# Designing a minibinder against Hfq

The target was Hfq, a bacterial RNA-binding protein, here from the Terrabacteria group. The site spanned a helix near its N-terminus, a strand edge and neighbouring loops.

Target sequence: MARTPTNLQDAVLNQIRKGNIPVTVYLVNGVQLKGVIRAFDNFTVMLEHEGKQLMVYKHAISTVSPMRPVNYLPASANAEQRRPAPAEGPGGG

Starting binder, 66 residues: PYYIRIRGRRVRVEPEPDGLILTVENLDRRLFRAILRRFRNYFIIELPVRRGGKNYAMLILRRIPQ

In silico complex, binder last:
Amino acid sequence: MARTPTNLQDAVLNQIRKGNIPVTVYLVNGVQLKGVIRAFDNFTVMLEHEGKQLMVYKHAISTVSPMRPVNYLPASANAEQRRPAPAEGPGGG
Amino acid sequence: PYYIRIRGRRVRVEPEPDGLILTVENLDRRLFRAILRRFRNYFIIELPVRRGGKNYAMLILRRIPQ
């Protein structure tokens, strides 16, 4: 049962943040940033990249891809029978 | 939830209040770019998910406030 907030994306971002799971952030301009998410809100993501804090606007981000698995399944009970697991993501997957 | 076709591929769509959850088998670069073009103004989290020994891509899309 999804005891997630009304916004699954925020729930997953929060799990990534709390777990210190490294991410690759793909910017719309083609740049890739690797680091750990330290904070976020509706407009921004605060990324620790190589020991420095970078504030990145979400509209400058194409995709966020965690480098380790994220346990999001407690919130996706109604979808899991048909569509679990990504195949090959842009993050080398 | 419903299904749409993007470049002939079936994509599962689960609506959310301010976004969508897309699930696809065997996401490749060509399909991913097509998804990005169709869902402009979205911030995306891509999750590799494994189930039943198969790999899927779960894309969690939310509209970017302007």

All structures and outcomes described here were predicted by computation, and none was measured. Each trial made a substitution in the incumbent, the best design up to that point.

## 1. L61N

L61N, in the binder's fifth strand, was predicted to destabilize the complex severely. Leu61 had only grazed target Gln9, yet with asparagine no reliable binding mode emerged. So slight a contact cannot explain this, though asparagine's polarity and low strand propensity may have unsettled the binder.

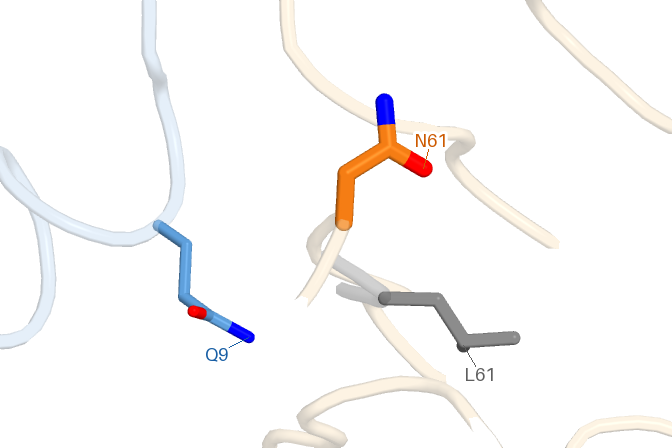
L61N overlaid on the earlier design's pose near target Gln9, with the old side chain gray, the new one orange and target residues blue. Each close-up shows one of several predicted models, with close polar atoms joined by dashes; a bond that most other predictions lack is treated as absent in the text.

## 2. F43Y

With F43Y, in the fourth strand, predicted binding was much weaker. Binder Phe43 had nestled against target Gln9, Leu13, Lys58, Ile61 and Val64, its backbone hydrogen-bonding to Gln9. The variant could not be placed with confidence. Tyrosine adds only a hydroxyl, which this largely nonpolar patch probably could not accommodate.

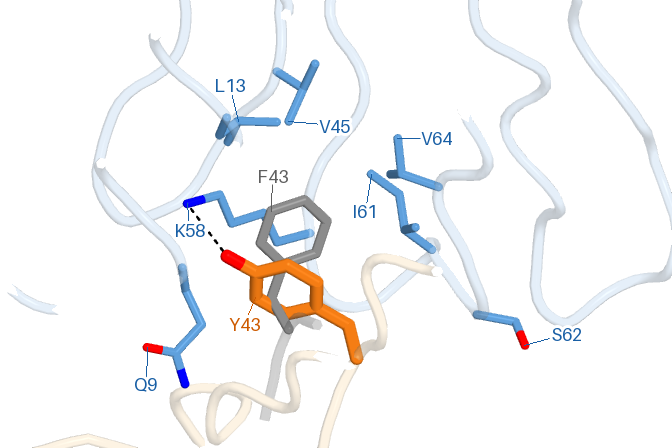
F43Y with target Gln9, Leu13, Lys58, Ile61 and Val64.

## 3. I21V

I21V, in the third strand, was predicted to be beneficial and became the incumbent. Ile21 had rested against target Leu8, whereas the shorter valine just brushed it, and the binder repositioned. Trimming the side chain may have allowed a better fit elsewhere.

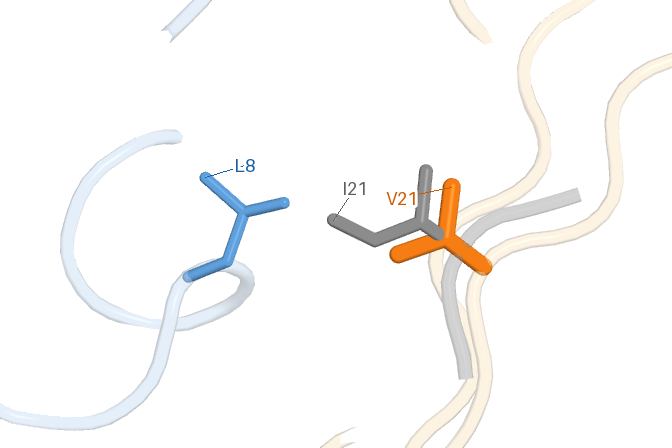
I21V beside target Leu8.

## 4. L47A

L47A, in the fourth strand, scored far below the incumbent. Leu47 had lain against target Val12, Pro66 and Val70. Alanine kept none of these contacts, and the binder moved. A methyl group was apparently too short to reach this hydrophobic surface.

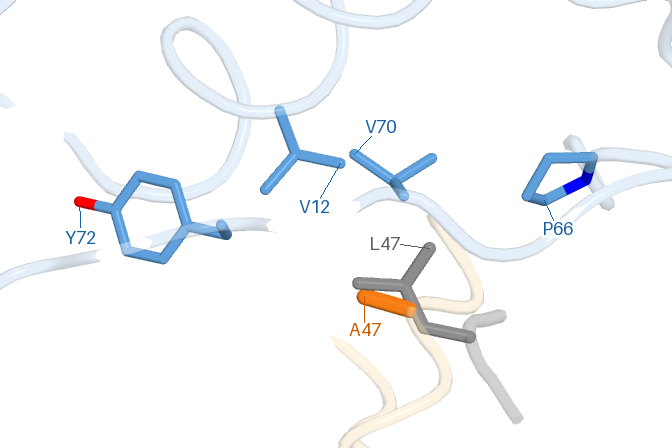
L47A with target Val12, Pro66, Val70 and Tyr72.

## 5. R12I

R12I, in the second strand, was predicted to be neutral and was not kept. Although binder Arg12 had touched target Ala79 at the start, it had no lasting partner in the incumbent. Isoleucine found none either, despite a change in the binder's placement.

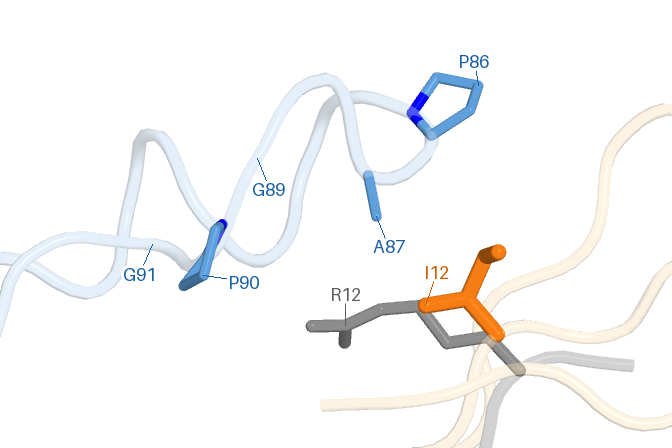
R12I near target Pro86, Ala87 and Pro90.

## 6. R12Y

R12Y scored level with the incumbent, which stayed. Tyrosine, like arginine, made no persistent contact with the target. Charged, aliphatic and aromatic side chains had now fared alike here, suggesting that the position contributed little.

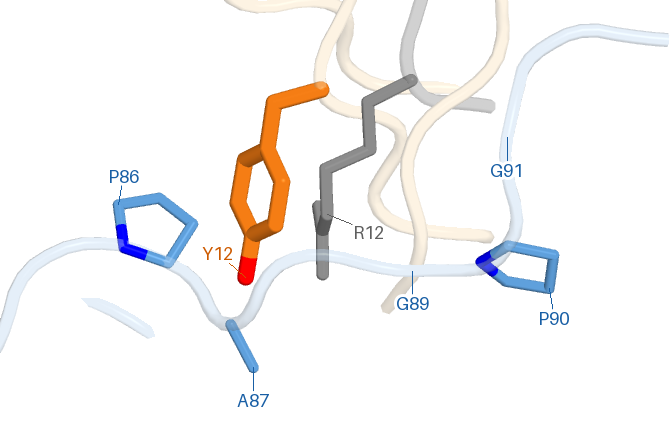
R12Y near target Pro86, Ala87 and Pro90.

## 7. F43Y

F43Y, this time in the binder carrying Val21, was predicted to be very harmful. Binder Phe43 still had the contacts described in trial 2, and tyrosine again left no credible arrangement of the complex. The repeat supported the inference that a hydroxyl did not suit this patch.

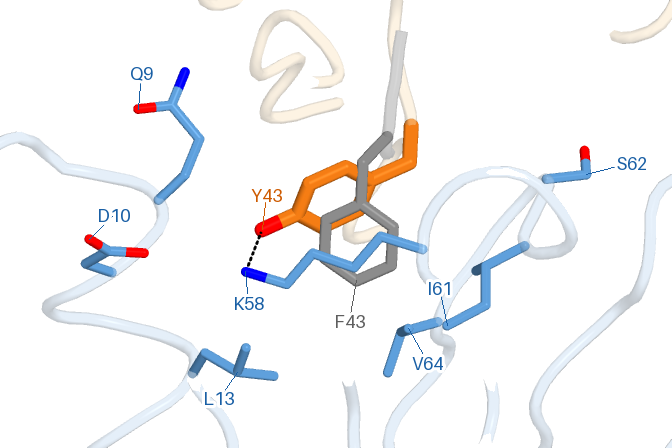
F43Y with target Gln9, Leu13, Lys58, Ile61 and Val64.

## 8. L61A

L61A was predicted to stabilize the complex and joined I21V in the incumbent. Alanine, like leucine, only skimmed target Gln9. The binder resettled, and its Arg62 lost a salt bridge to target Asp10, so the contacts offered no clear reason for the gain. Since leucine's bulk was dispensable, asparagine's problem had more likely been its polar amide or backbone preferences.

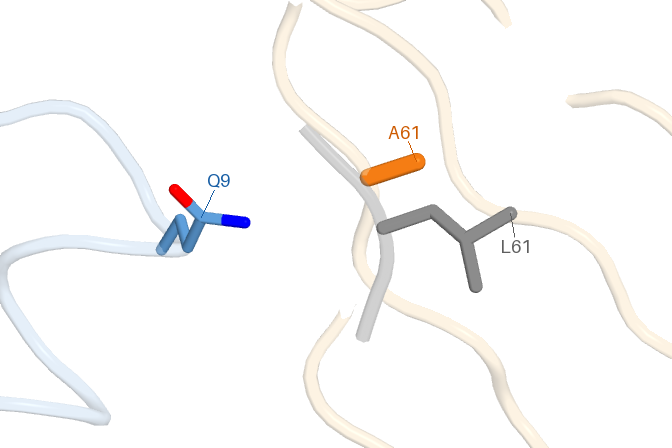
L61A beside target Gln9.

## 9. L27Y

L27Y, in a binder loop, was predicted to be deleterious and was dropped. Neither side chain engaged the target consistently. The binder shifted, and its Glu46 gained packing against target Ser65, which does not account for the decline.

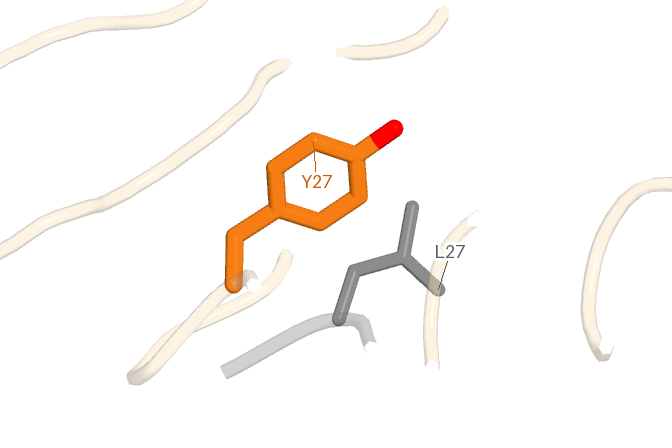
L27Y, with no target residue close enough to draw.

## 10. Y42Q

For Y42Q, in the fourth strand, predicted binding was far weaker. Binder Tyr42 had made only glancing contact with target Ile61 and Ser62, but the glutamine variant had no dependable docked position. The aromatic ring may have supported the binder's own fold beside its Phe43.

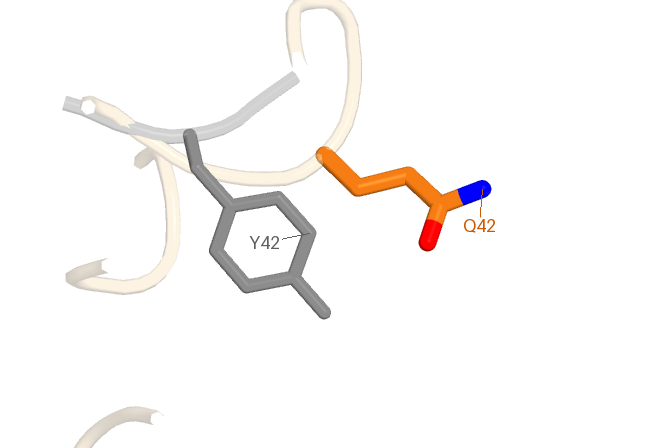
Y42Q overlaid on the earlier design's pose, with no target residue close enough to draw.

## 11. P65L

P65L, in the binder's C-terminal loop, was predicted to be harmless but no improvement, so proline stayed. Pro65 had leaned on the target's Asn42 and Phe43, and leucine let go of both. These peripheral contacts seemed to matter little.

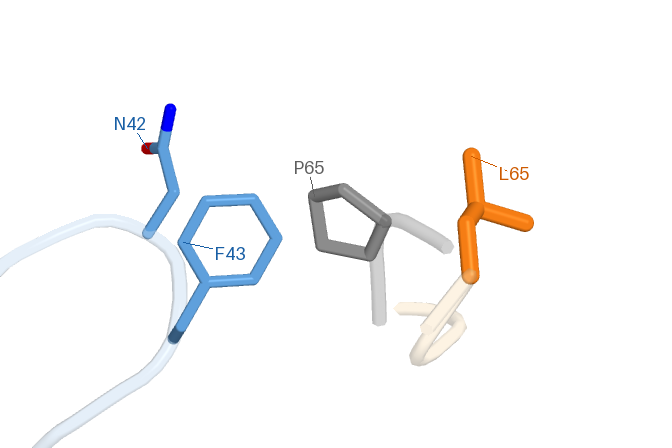
P65L with target Asn42 and Phe43.

## 12. I64A

I64A, in the same loop, scored far above the incumbent and was carried forward with I21V and L61A. Alanine retained isoleucine's contacts with target Lys58 and His59. Elsewhere, binder Arg29 met target Gly91 and binder Pro48 met target Ala85, while binder Phe32 left target Thr63. A smaller side chain may have sat more comfortably against the two polar residues, though the distant rearrangements could also have contributed.

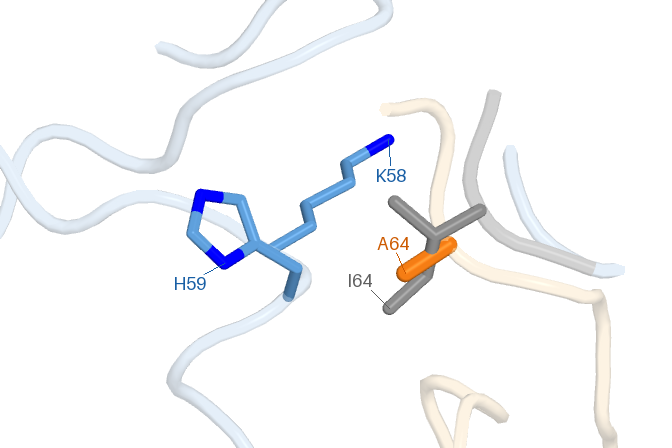
I64A with target Lys58 and His59.

## 13. I45A

I45A, in the fourth strand, was predicted to be harmful and was discarded. Binder Ile45 had covered Gln9, Val12 and Leu13 on the target helix, whereas alanine reached only Leu13. The binder moved, its helix giving up contacts with target Gly89, Pro90 and Gly91 for Tyr26 and Thr63. These gains apparently did not make up for the lost hydrophobic packing.

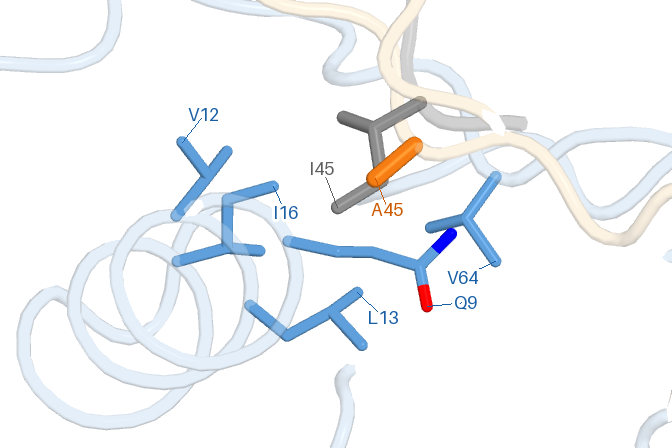
I45A with target Gln9, Val12 and Leu13.

## 14. F32S

F32S, in the binder's helix, left predicted binding about unchanged and was not adopted. Serine lost Phe32's contacts with target Gly89 and Pro90. As the binder shifted, its Arg29 released target Gly91, its Glu46 parted from Ser65 and Ala87, and its Ile44 gained packing on Thr63. The target's glycine- and proline-rich tail is probably flexible, which could make contacts there cheap to lose.

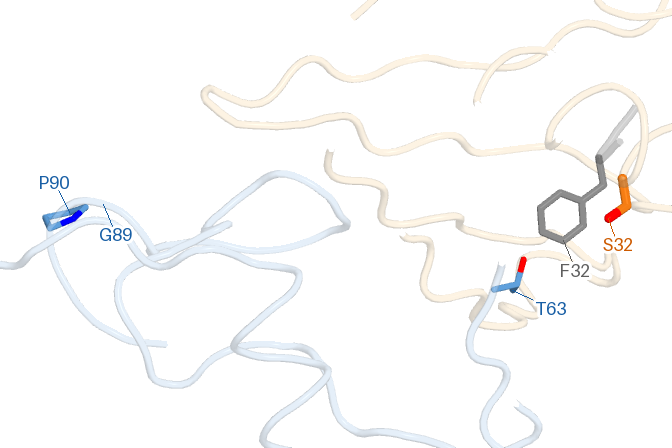
F32S with target Thr63, Gly89 and Pro90.

## 15. F43I

F43I was predicted to be neutral, and the incumbent stood. Isoleucine kept the backbone hydrogen bond to target Gln9 and the contact with Lys58, but lost phenylalanine's packing against Gln9, Leu13, Val45, Ile61 and Val64. Binder Ile60 also lost target Val12, and binder Ala64 lost His59. Set beside tyrosine, this suggested that the position tolerated a smaller hydrophobic group better than a longer, polar-tipped one.

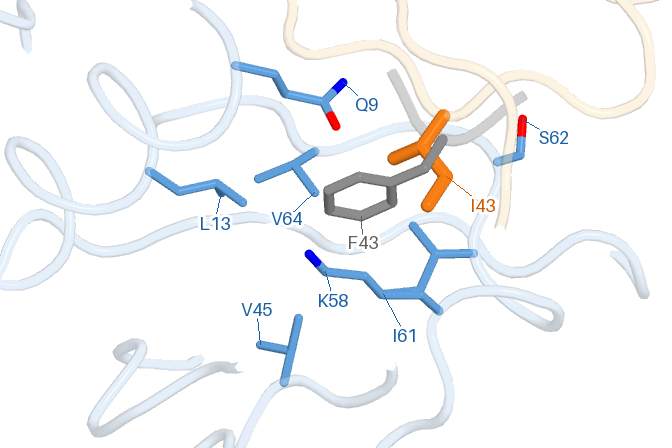
F43I with target Gln9, Leu13, Val45, Lys58, Ile61 and Val64.

## 16. I60M

I60M, in the fifth strand, was predicted to destabilize the complex greatly and was rejected. Methionine preserved isoleucine's contacts with target Leu8, Gln9 and Val12, including the backbone hydrogen bond to Gln9. Elsewhere, the binder lost contacts with target Val45, Ala87 and Gly91 and gained one with Thr63. These changes hardly explain so large a drop, but rigid, β-branched isoleucine may have braced the strand better than flexible methionine.

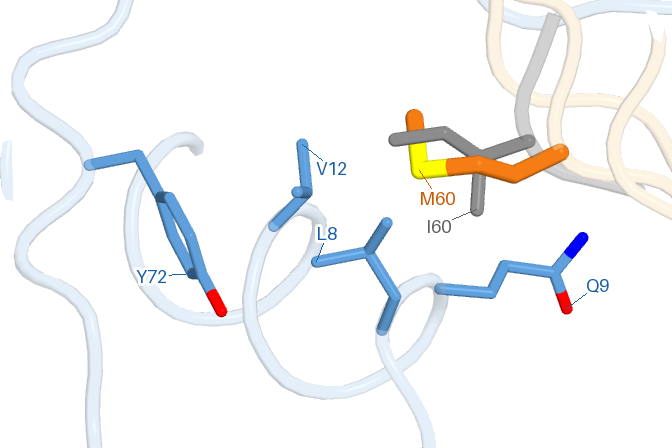
I60M with target Leu8, Gln9, Val12 and Tyr72.

## The final design

The best design, from trial 12, carried I21V/L61A/I64A. It scored far above the start, with a confidently predicted interface.

Final sequence: PYYIRIRGRRVRVEPEPDGLVLTVENLDRRLFRAILRRFRNYFIIELPVRRGGKNYAMLIARRAPQ

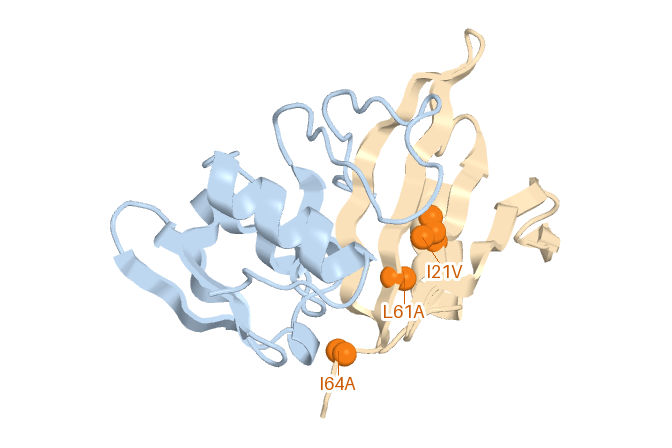
The final complex, with the target pale blue, the binder pale orange and the side chains changed by I21V/L61A/I64A as orange spheres.

## What this target wants from a binder

The predictions favored a binder whose fourth strand paired with the target's strand edge, through backbone hydrogen bonds from Ile44 to target Ser62 and Val64, and from Glu46 to Val64. Hydrophobic side chains carried the surrounding interface: binder Ile45 and Ile60 against the target helix, Leu47 against target Val12, Pro66 and Val70, and phenylalanine or isoleucine at binder position 43, beside target Gln9 and Lys58.

Smaller nonpolar residues were preferred at three binder positions: valine at 21, alanine at 61 and especially alanine at 64. Positions 12, 32 and 65 tolerated the changes tried. The predictions argued against alanine at 45 or 47, tyrosine at 43 and methionine at 60. They also disfavored Tyr27, Gln42 and Asn61 in the binder, all at positions with little or no target contact.